# Mutating an antibody Fv against the spore coat protein CotE

The target is outer spore coat protein CotE from the Terrabacteria group, possibly a single domain of it.

Target sequence: MNEIREIVTKAIVGKGKKIIRLNNTVTPENEAFSILGCWVINHEFEASLSDRNVQIDGTLEVNIWYSYDNNTRTDVARQVFKYSEKVKTRQIVKDVSDDSRDVIVRILQQPTCTNASINNNVIDVEIVFEVLAEIIGETKMMITVFATTSSEPQDIVDDNFENEINENFIDESKIVG

Starting Fv, numbered sequentially along each chain: VH: QVQLVQSGAEVKKPGSSVKVSCKASGGSIRKSLISWVRQAPGQGLEWMGWIIPIFGTANYAQKFQGRVIITADESSNTAYMELNSLKSEDTAVYYCAKTDFDPIGPSAPGFSFRLDIWGQGTMVTVSS VL: DIVLTQTPLSLPVSLGDQASISCRSSQSLLDSDGNTFLHWYLQKPGQSPKLLIYKVSNRASGVPDRFSGSGSGTDFTLKISRVEAEDLGVYFCSQSLYFLSVTFGAGTKLELK

In silico complex, binder last:
Amino acid sequence: MNEIREIVTKAIVGKGKKIIRLNNTVTPENEAFSILGCWVINHEFEASLSDRNVQIDGTLEVNIWYSYDNNTRTDVARQVFKYSEKVKTRQIVKDVSDDSRDVIVRILQQPTCTNASINNNVIDVEIVFEVLAEIIGETKMMITVFATTSSEPQDIVDDNFENEINENFIDESKIVG
Amino acid sequence: QVQLVQSGAEVKKPGSSVKVSCKASGGSIRKSLISWVRQAPGQGLEWMGWIIPIFGTANYAQKFQGRVIITADESSNTAYMELNSLKSEDTAVYYCAKTDFDPIGPSAPGFSFRLDIWGQGTMVTVSS
Amino acid sequence: DIVLTQTPLSLPVSLGDQASISCRSSQSLLDSDGNTFLHWYLQKPGQSPKLLIYKVSNRASGVPDRFSGSGSGTDFTLKISRVEAEDLGVYFCSQSLYFLSVTFGAGTKLELK
């Protein structure tokens, strides 16, 4: 005989995704003739909860390989950019405690230079990445407990009965560590 | 270990075109600098151009500008060199060669142009 | 284009000899970052070229220490301290200072007397 119980647990209680587009300019040391390549390294960020949104503040380094001197020489322009972005989230469970919550952010698509173009003496760049923000908080959920009560040993009930948890509250991202 | 395997020998008539393939195994060409170099029989080496597939744009030696097209297909891990308007002087072994592009490295362009790994070569004979 | 002039064009040797091959550039191969973009390749008969030395003096992986490179500016030298049979073939110097202008020397054939 299966039994349904209500538990209080920490779970993913909210989530949201955002494609972030950053538009910046880089001033090279030499007058650029053409763009040979553009790439991003050293992406670092911190996430915090801001009301019902997740605030992401980060830095990344843009590198632009360009030609100059009538297309005879090349150099790399390097610049660190800071950004501040908010990700809207939606509550995905019925009840959420007002107690303290945690936030986890995953990078679904790494920062990529999607455009680099010469505009007068500067290089305009577009950087795109995608994030998943998850809020972890206390909620109530209903789970199914499989019958150990058909057995007399007490230690099964306490320690090692592997109840199936209702996975409706578990995001496909396995962020909770 | 990355290896480059080129397409087979070809015999062509003057005025036609040839397209040589260069397939990599043991690693992706996406972040590699792929160069094409040719060697006429009994002669030295002549650089033709290069591509870095992730950036998509090919760069050509002045001598071949307008006659050569270098491309890459990341899904098949293959680079291509097409030479148009063939002349008998284009009879040569055509090599592809690579080095890795290191975007974190100290100086990208000169550092990246040494040719570490070479294909076996493709003989192209242009005769009437 | 930057012209590389190799001397000699043919170098007959006996096994065990020291060999020295010169490469002279029509202009300096030093860039503003202090790197010098001169490389050496060996092409054995019937084979593709193989990288030996990059940036003047750095041996490529698997290259024996009997190979050494030296030089600066416009004058460069490849030395083989004790020639072995596997070292026979054609040696090319190459420069990559400018991104659209990779050039090679005409080659030096290292062969038995």

All structures and binding changes here are computed predictions, and none is confirmed by measurement.

## Variant 1

The mutations are heavy-chain I104K + light-chain L100I. Ile104, in CDR-H3, rests against target Ile41, while Leu100, in CDR-L3, only grazes target Asn71. Against the starting design, the pair is predicted to leave the Fv a better binder, and it becomes the running best.

Lys104 just brushes target Trp39 and Arg78, but Ile100 settles against target Asn71 and Thr74. Light-chain Tyr98 gains a backbone hydrogen bond to target Thr74, and light-chain Phe99 trades target Leu36 and Thr74 for Trp65. Heavy-chain Phe55 also leaves Leu36. A better seated CDR-L3 may explain the gain, though neither mutation is tested alone.

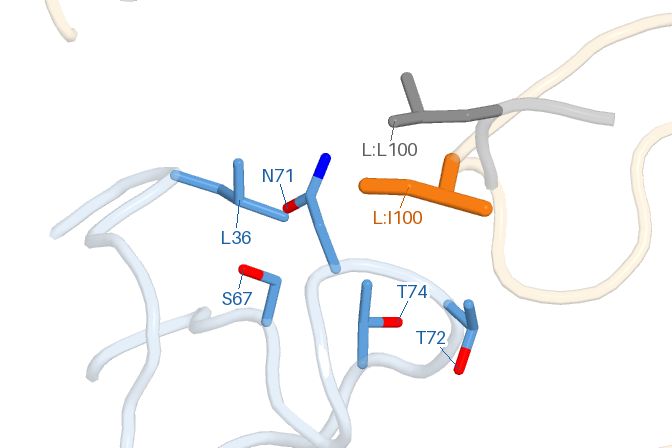
Light-chain L100I near target Asn71, Thr72 and Thr74, with the old side chain gray, the new one orange and target residues blue. Here and below, any dashes link polar atoms that lie close in one sampled model; the text goes by what most predictions agree on, which may be fewer bonds.

## Variant 2

This variant combines heavy-chain T57A + K104G + light-chain I100K. Thr57, in CDR-H2, lies against target Leu36 and hydrogen-bonds to its backbone. Lys104 skims target Trp39 and Arg78, and Ile100 contacts target Asn71 and Thr74. The predicted binding call is a large loss, so variant 1 stays.

Ala57 and Gly104 make no lasting contact, and Lys100 only grazes Asn71. The Fv shifts, and light-chain Tyr98 loses its bond to Thr74. Alanine lacks threonine's hydroxyl, which plausibly contributes.

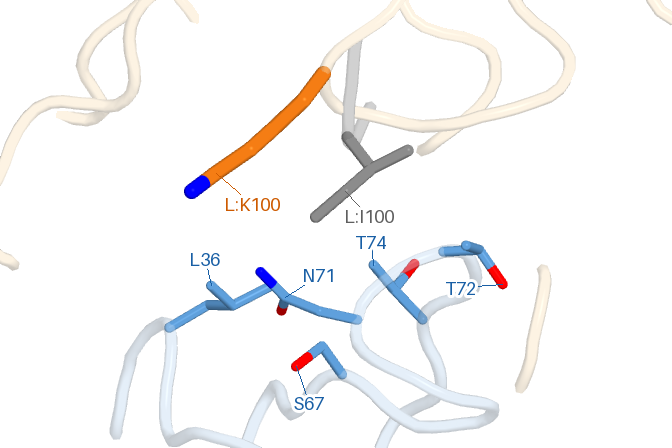
Light-chain I100K beside target Leu36, Asn71 and Thr74.

## Variant 3

Next is heavy-chain F55E + light-chain Y98A. Phe55 covers target Gly37, Cys38 and Trp39. Tyr98 leans on target Arg73, hydrogen-bonds to it and makes the backbone bond to Thr74. Should both mutations be made, recognition of the target is expected to deteriorate sharply, and neither is kept.

No reliable binding position emerges. Removing both rings and putting a charge against a largely nonpolar patch probably costs too much packing.

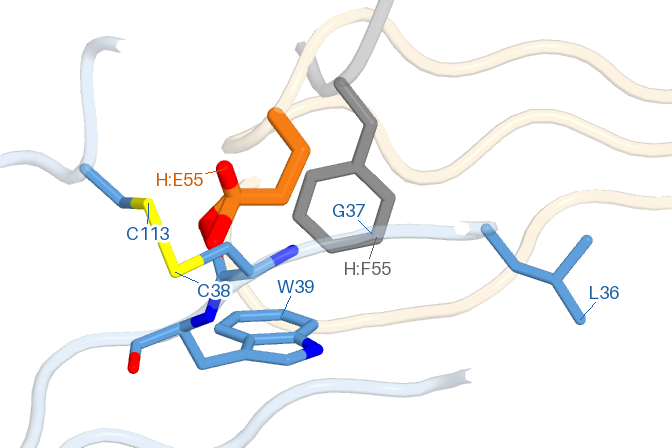
Heavy-chain F55E with target Gly37, Cys38 and Trp39.

## Variant 4

Heavy-chain T57A + light-chain I100V shortens the residues that meet target Leu36 and target Asn71 and Thr74, respectively. This pair vs. the running best: predicted to be much weaker, and set aside.

The Fv cannot be placed with confidence. Valine is only one carbon short of isoleucine, so suspicion falls on T57A, shared with variant 2, although the effects are not separated.

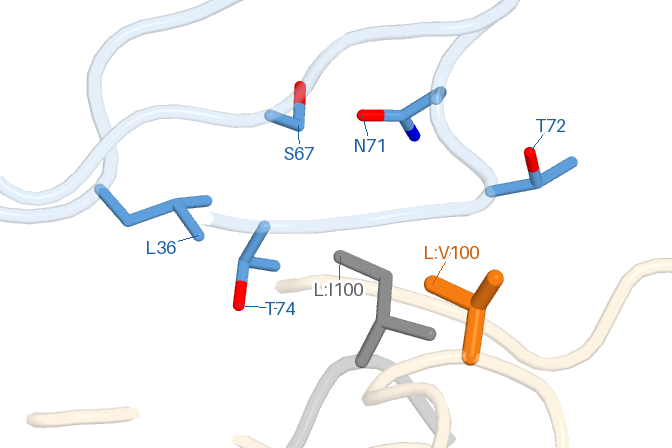
Light-chain I100V among target Leu36, Asn71 and Thr74.

## Variant 5

Heavy-chain A108K + L115D + light-chain D33N changes two CDR-H3 residues and one in CDR-L1, none of which has a lasting target contact. Against the running best, the trio is predicted to leave the Fv a better binder. All three are carried forward.

Lys108 reaches target Val76, Asn33 lightly meets target Asp75, and Asp115 stays clear of the target. Heavy-chain Pro103 and Phe111 gain packing with target Trp39 and Trp65, respectively. Light-chain Tyr98 closes on target Thr74, while light-chain Ile100 leaves Asn71. Lysine's long hydrocarbon stem suits a valine, and the neutral Asn33 may relieve repulsion from Asp75, but the credit cannot be divided.

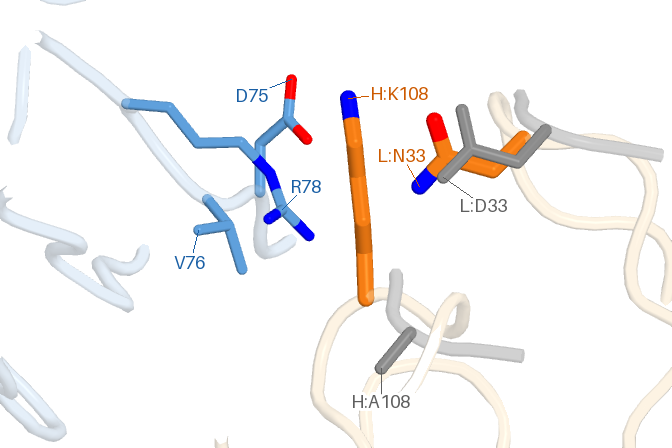
Heavy-chain A108K + light-chain D33N near target Asp75, Val76 and Arg78, with the old binder superimposed on the new pose.

## Variant 6

The mutations are heavy-chain P103V + K104R. Pro103 sits against target Trp39 and bonds to it through the backbone, and Lys104 now touches target Ile41. The computed binding call is a loss, so variant 5 stays.

Val103 keeps the packing but not the hydrogen bond, and Arg104 holds no contact. As the Fv moves, heavy-chain Phe101 also leaves Trp39. Proline's rigid ring may be what holds this stretch of loop in register.

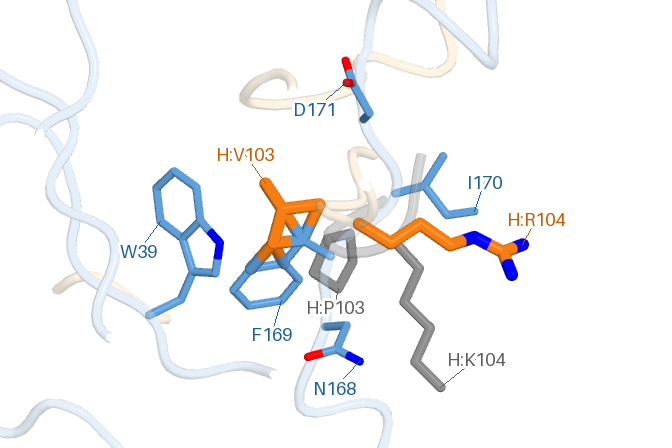
Heavy-chain P103V + K104R near target Trp39 and Asn168 to Asp171, with the old binder superimposed on the new pose.

## Variant 7

Heavy-chain F55Y + light-chain Y98G adds a hydroxyl to the ring over target Gly37 to Trp39 and removes the ring lying along target Arg73 and Thr74. Should these be made, recognition is predicted to deteriorate greatly. The running best stands.

Tyr55 keeps the same partners, but Gly98 only skims target Trp65 and Thr74. The Fv slips, and heavy-chain Phe101 and Pro103 both lose target Trp39. The missing Tyr98 ring seems the likelier cause.

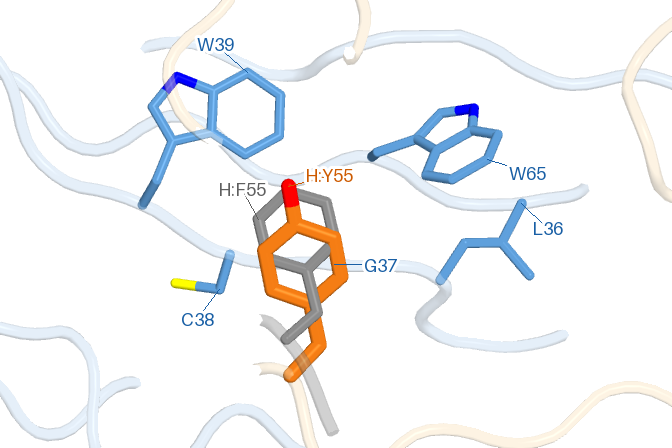
Heavy-chain F55Y against target Gly37, Cys38 and Trp39.

## Variant 8

Here the set is heavy-chain F55W + P103K + light-chain Y98G. The old residues meet target Gly37 to Trp39, Trp39, and Arg73 and Thr74, respectively. This set vs. the running best: predicted to be weaker, and dropped.

The Fv binds in a different orientation. Trp55 covers the same patch and adds a hydrogen bond to the backbone of target Cys38, while Lys103 loses contact and Gly98 makes little. The indole's bond might be why this loss is smaller than in variant 7, but the changed orientation clouds the comparison.

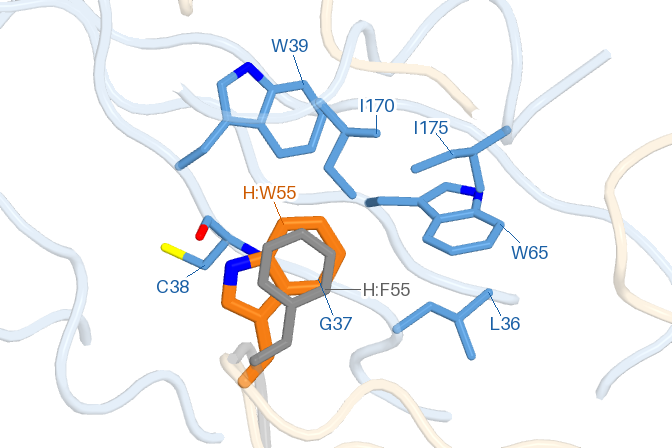
Heavy-chain F55W with target Gly37, Cys38 and Trp39, the old binder superimposed on the new pose.

## Variant 9

Heavy-chain F101S + light-chain F99Y alters the phenylalanines that rest on target Trp39 and Trp65, respectively. Against the running best, the pair is predicted to leave the Fv a far poorer binder, and it is not kept.

The complex has no dependable arrangement. Serine cannot replace a ring against tryptophan, and the added hydroxyl at 99 may lack room or a partner.

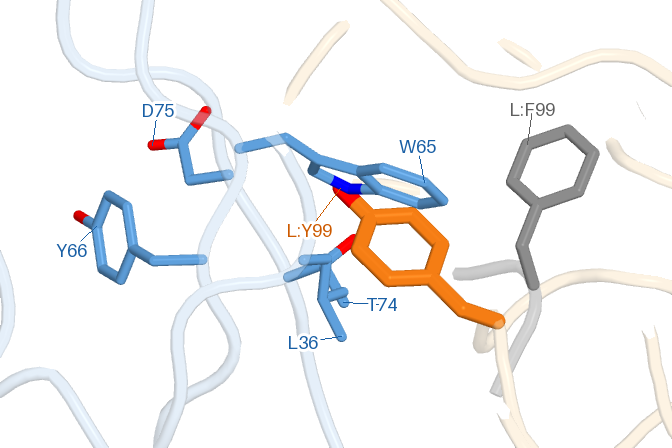
Light-chain F99Y near target Leu36, Trp65 and Thr74, with the variant superimposed on the earlier pose.

## Variant 10

Heavy-chain P109G + D115L + light-chain I100L includes two returns to starting residues. Pro109 lies on target Trp65, Asp115 has no stable contact, and Ile100 now meets target Thr72 and Thr74. The predicted binding call is a large loss, leaving variant 5 in place.

Gly109 makes a backbone bond to target Asp75, Leu115 stays uninvolved, and Leu100 only brushes target Asn71. In the displaced Fv, heavy-chain Lys108 swaps target Val76 for a salt bridge with target Glu29, and heavy-chain Thr57 loses target Leu36. The new polar links apparently do not repay the lost ones and the lost packing.

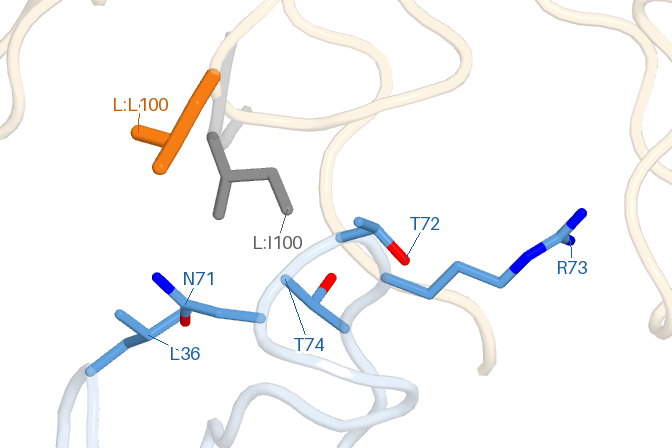
Light-chain I100L beside target Asn71, Thr72 and Thr74.

## Variant 11

The pair is heavy-chain F101Y + light-chain Y98N. Phe101 contacts target Trp39, and Tyr98 spans target Arg73 and Thr74. Should both be made, recognition is expected to deteriorate severely, so neither is retained.

Tyr101 comes away from the target. Asn98 still touches Thr74, without the backbone bond or the Arg73 contact. The Fv shifts, parting heavy-chain Ile52 from target Trp65 and heavy-chain Pro103 from Trp39. Asparagine is probably too small to stand in for a ring, and position 101 may not tolerate a hydroxyl.

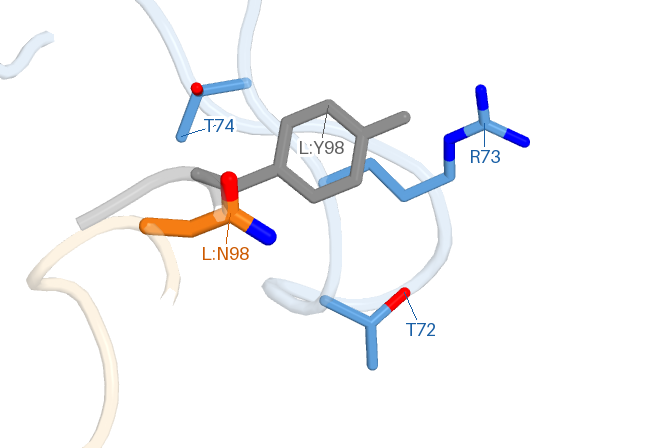
Light-chain Y98N with target Thr72, Arg73 and Thr74.

## Variant 12

Heavy-chain F55I + T57G changes the CDR-H2 residues that together follow the target strand from Leu36 to Trp39. This pair vs. the running best: computed to be much weaker, and discarded.

No trustworthy placement is found. Branched isoleucine likely fits less well than a flat ring over the exposed backbone at target Gly37, and Gly57 has no hydroxyl to offer Leu36.

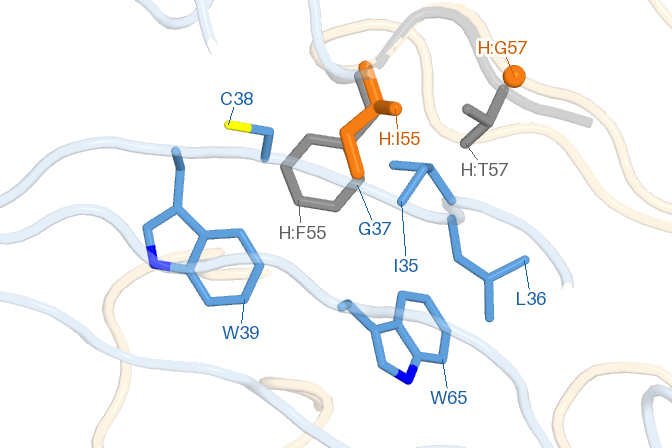
Heavy-chain F55I + T57G along target Ile35 to Trp39, with the variant superimposed on the earlier pose.

## Variant 13

This variant is heavy-chain T57I + light-chain Y98S + I100Y. Thr57 bonds to target Leu36, while Tyr98 and Ile100 share target Thr72 to Thr74. Against the running best, the set is predicted to leave the Fv a much poorer binder. Nothing carries forward.

The binding position is uncertain. Isoleucine keeps threonine's branching without its hydroxyl, and a ring at 100 presumably cannot replace the one removed from 98.

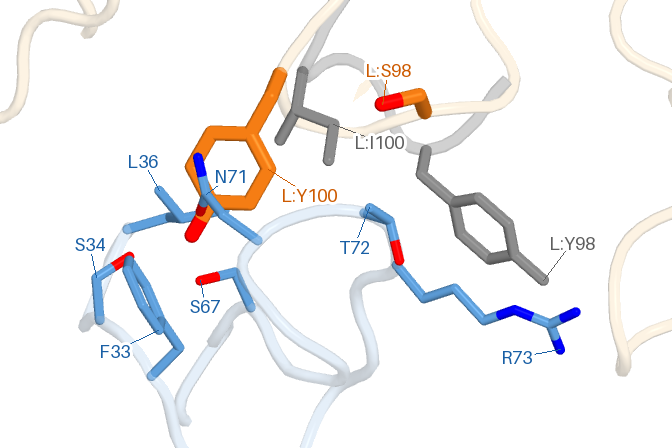
Light-chain Y98S + I100Y near target Leu36 and Asn71 to Arg73, with the variant superimposed on the earlier pose.

## Variant 14

Heavy-chain T57W + light-chain I100Q replaces the threonine at target Leu36 and the isoleucine at target Thr72 and Thr74. The modelled binding call is a large loss, and the running best is unchanged.

The Fv finds no convincing seat. Tryptophan may be too bulky so near the target backbone, and glutamine gives up a compact nonpolar surface.

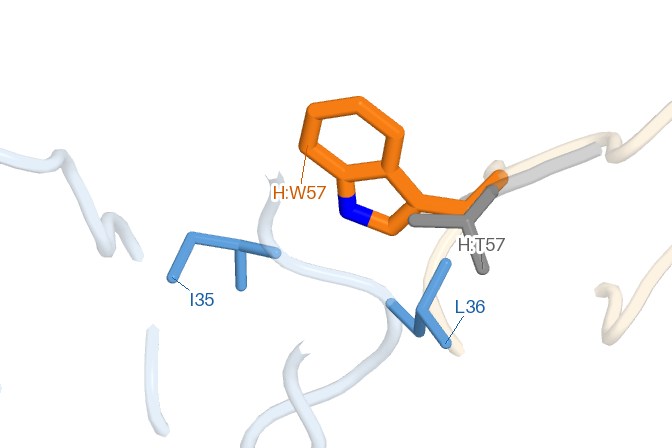
Heavy-chain T57W beside target Ile35 and Leu36, with the variant superimposed on the earlier pose.

## Variant 15

The mutations are heavy-chain F101Y + P109W + light-chain Y98L. The old residues touch target Trp39, Trp65, and Arg73 and Thr74, respectively. Should all three be made, recognition is predicted to deteriorate sharply, and they are left out.

Without a reliable structure, contacts cannot explain the result. Tryptophan could crowd or reshape CDR-H3, and leucine lacks the flat face that tyrosine offers an arginine.

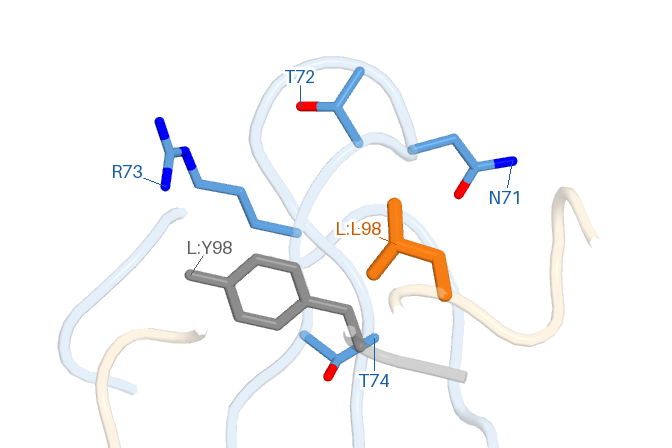
Light-chain Y98L next to target Asn71 to Thr74.

## Variant 16

Next is heavy-chain I52L + K104G + P109G. Ile52 and Pro109 both lie against target Trp65, and Lys104 against target Ile41. This set vs. the running best: predicted to be weaker, so variant 5 stays.

Leu52 keeps Trp65, but Gly104 and Gly109 merely skim target Ile175 and Trp39, respectively, and the Fv moves. The glycines remove packing surface and probably loosen CDR-H3.

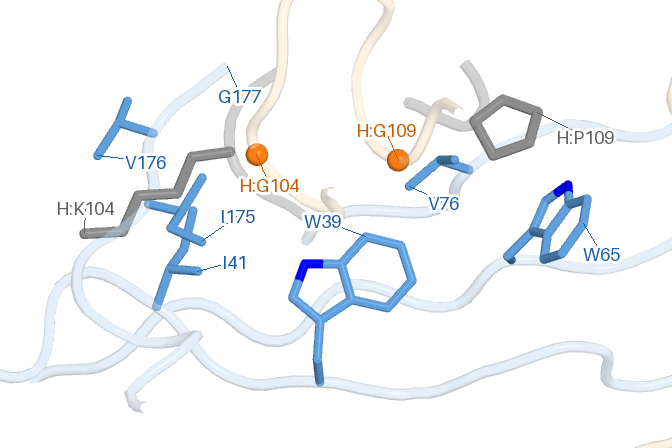
Heavy-chain K104G + P109G near target Trp39, Ile41, Trp65 and Ile175.

## Variant 17

Heavy-chain F55Y + T57M + P103V changes residues that contact target Gly37 to Trp39, Leu36, and Trp39, respectively. Against the running best, the trio is predicted to leave the Fv a far poorer binder, and it is not adopted.

No dependable complex emerges. Methionine cannot reproduce the hydroxyl bond to Leu36, and P103V accompanies a lost Trp39 bond in variant 6, so both links may be missing here.

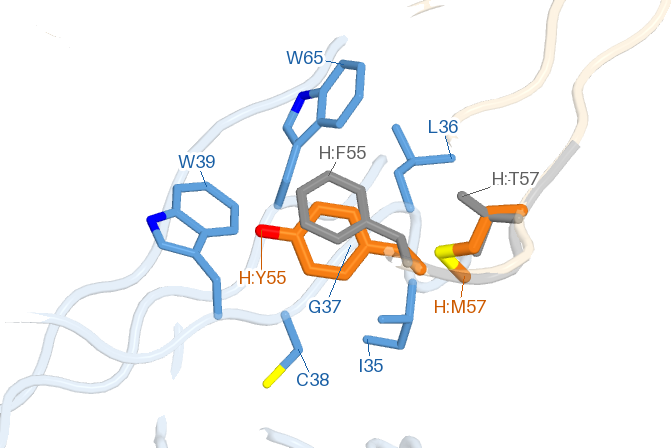
Heavy-chain F55Y + T57M along target Ile35 to Trp39, with the variant superimposed on the earlier pose.

## The best design

The overall best is variant 5, carrying heavy-chain I104K + A108K + L115D and light-chain D33N + L100I. It is predicted to bind far better than the starting Fv, with moderate confidence in the modelled interface.

Final sequence: VH: QVQLVQSGAEVKKPGSSVKVSCKASGGSIRKSLISWVRQAPGQGLEWMGWIIPIFGTANYAQKFQGRVIITADESSNTAYMELNSLKSEDTAVYYCAKTDFDPKGPSKPGFSFRDDIWGQGTMVTVSS VL: DIVLTQTPLSLPVSLGDQASISCRSSQSLLDSNGNTFLHWYLQKPGQSPKLLIYKVSNRASGVPDRFSGSGSGTDFTLKISRVEAEDLGVYFCSQSLYFISVTFGAGTKLELK

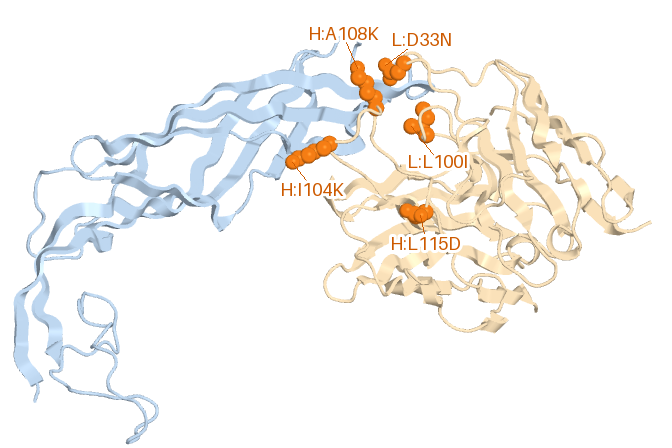
The whole final complex, with the target pale blue, the binder pale orange and side chains that differ from the start as orange spheres.

## What CotE wants from a binder

The predictions favor aromatic and nonpolar cover for two tryptophans on the target's strands. Target Trp65 is met by heavy-chain Trp50, Ile52, Pro109 and Phe111 and by light-chain Phe99. Target Trp39 is met by heavy-chain Phe55, Phe101 and Pro103.

Around this core, they favor a flat ring at heavy-chain 55 over target Gly37 and a small hydroxyl-bearing threonine at heavy-chain 57 for the backbone of target Leu36. Along target Thr72 to Thr74, they favor tyrosine at light-chain 98 and isoleucine at light-chain 100. The predicted gains come with mutations at residues that had little or no contact or lay outside the core, leaving heavy-chain Lys104 and Lys108 against target Ile41 and Val76 and a neutral light-chain Asn33 near target Asp75.

The predictions argue against replacing heavy-chain Thr57 or light-chain Tyr98, giving up the CDR-H3 prolines at 103 and 109, putting glycine at contact positions, or making the contacting phenylalanines more polar. Every variant changes several residues at once, so these preferences are inferences from combinations.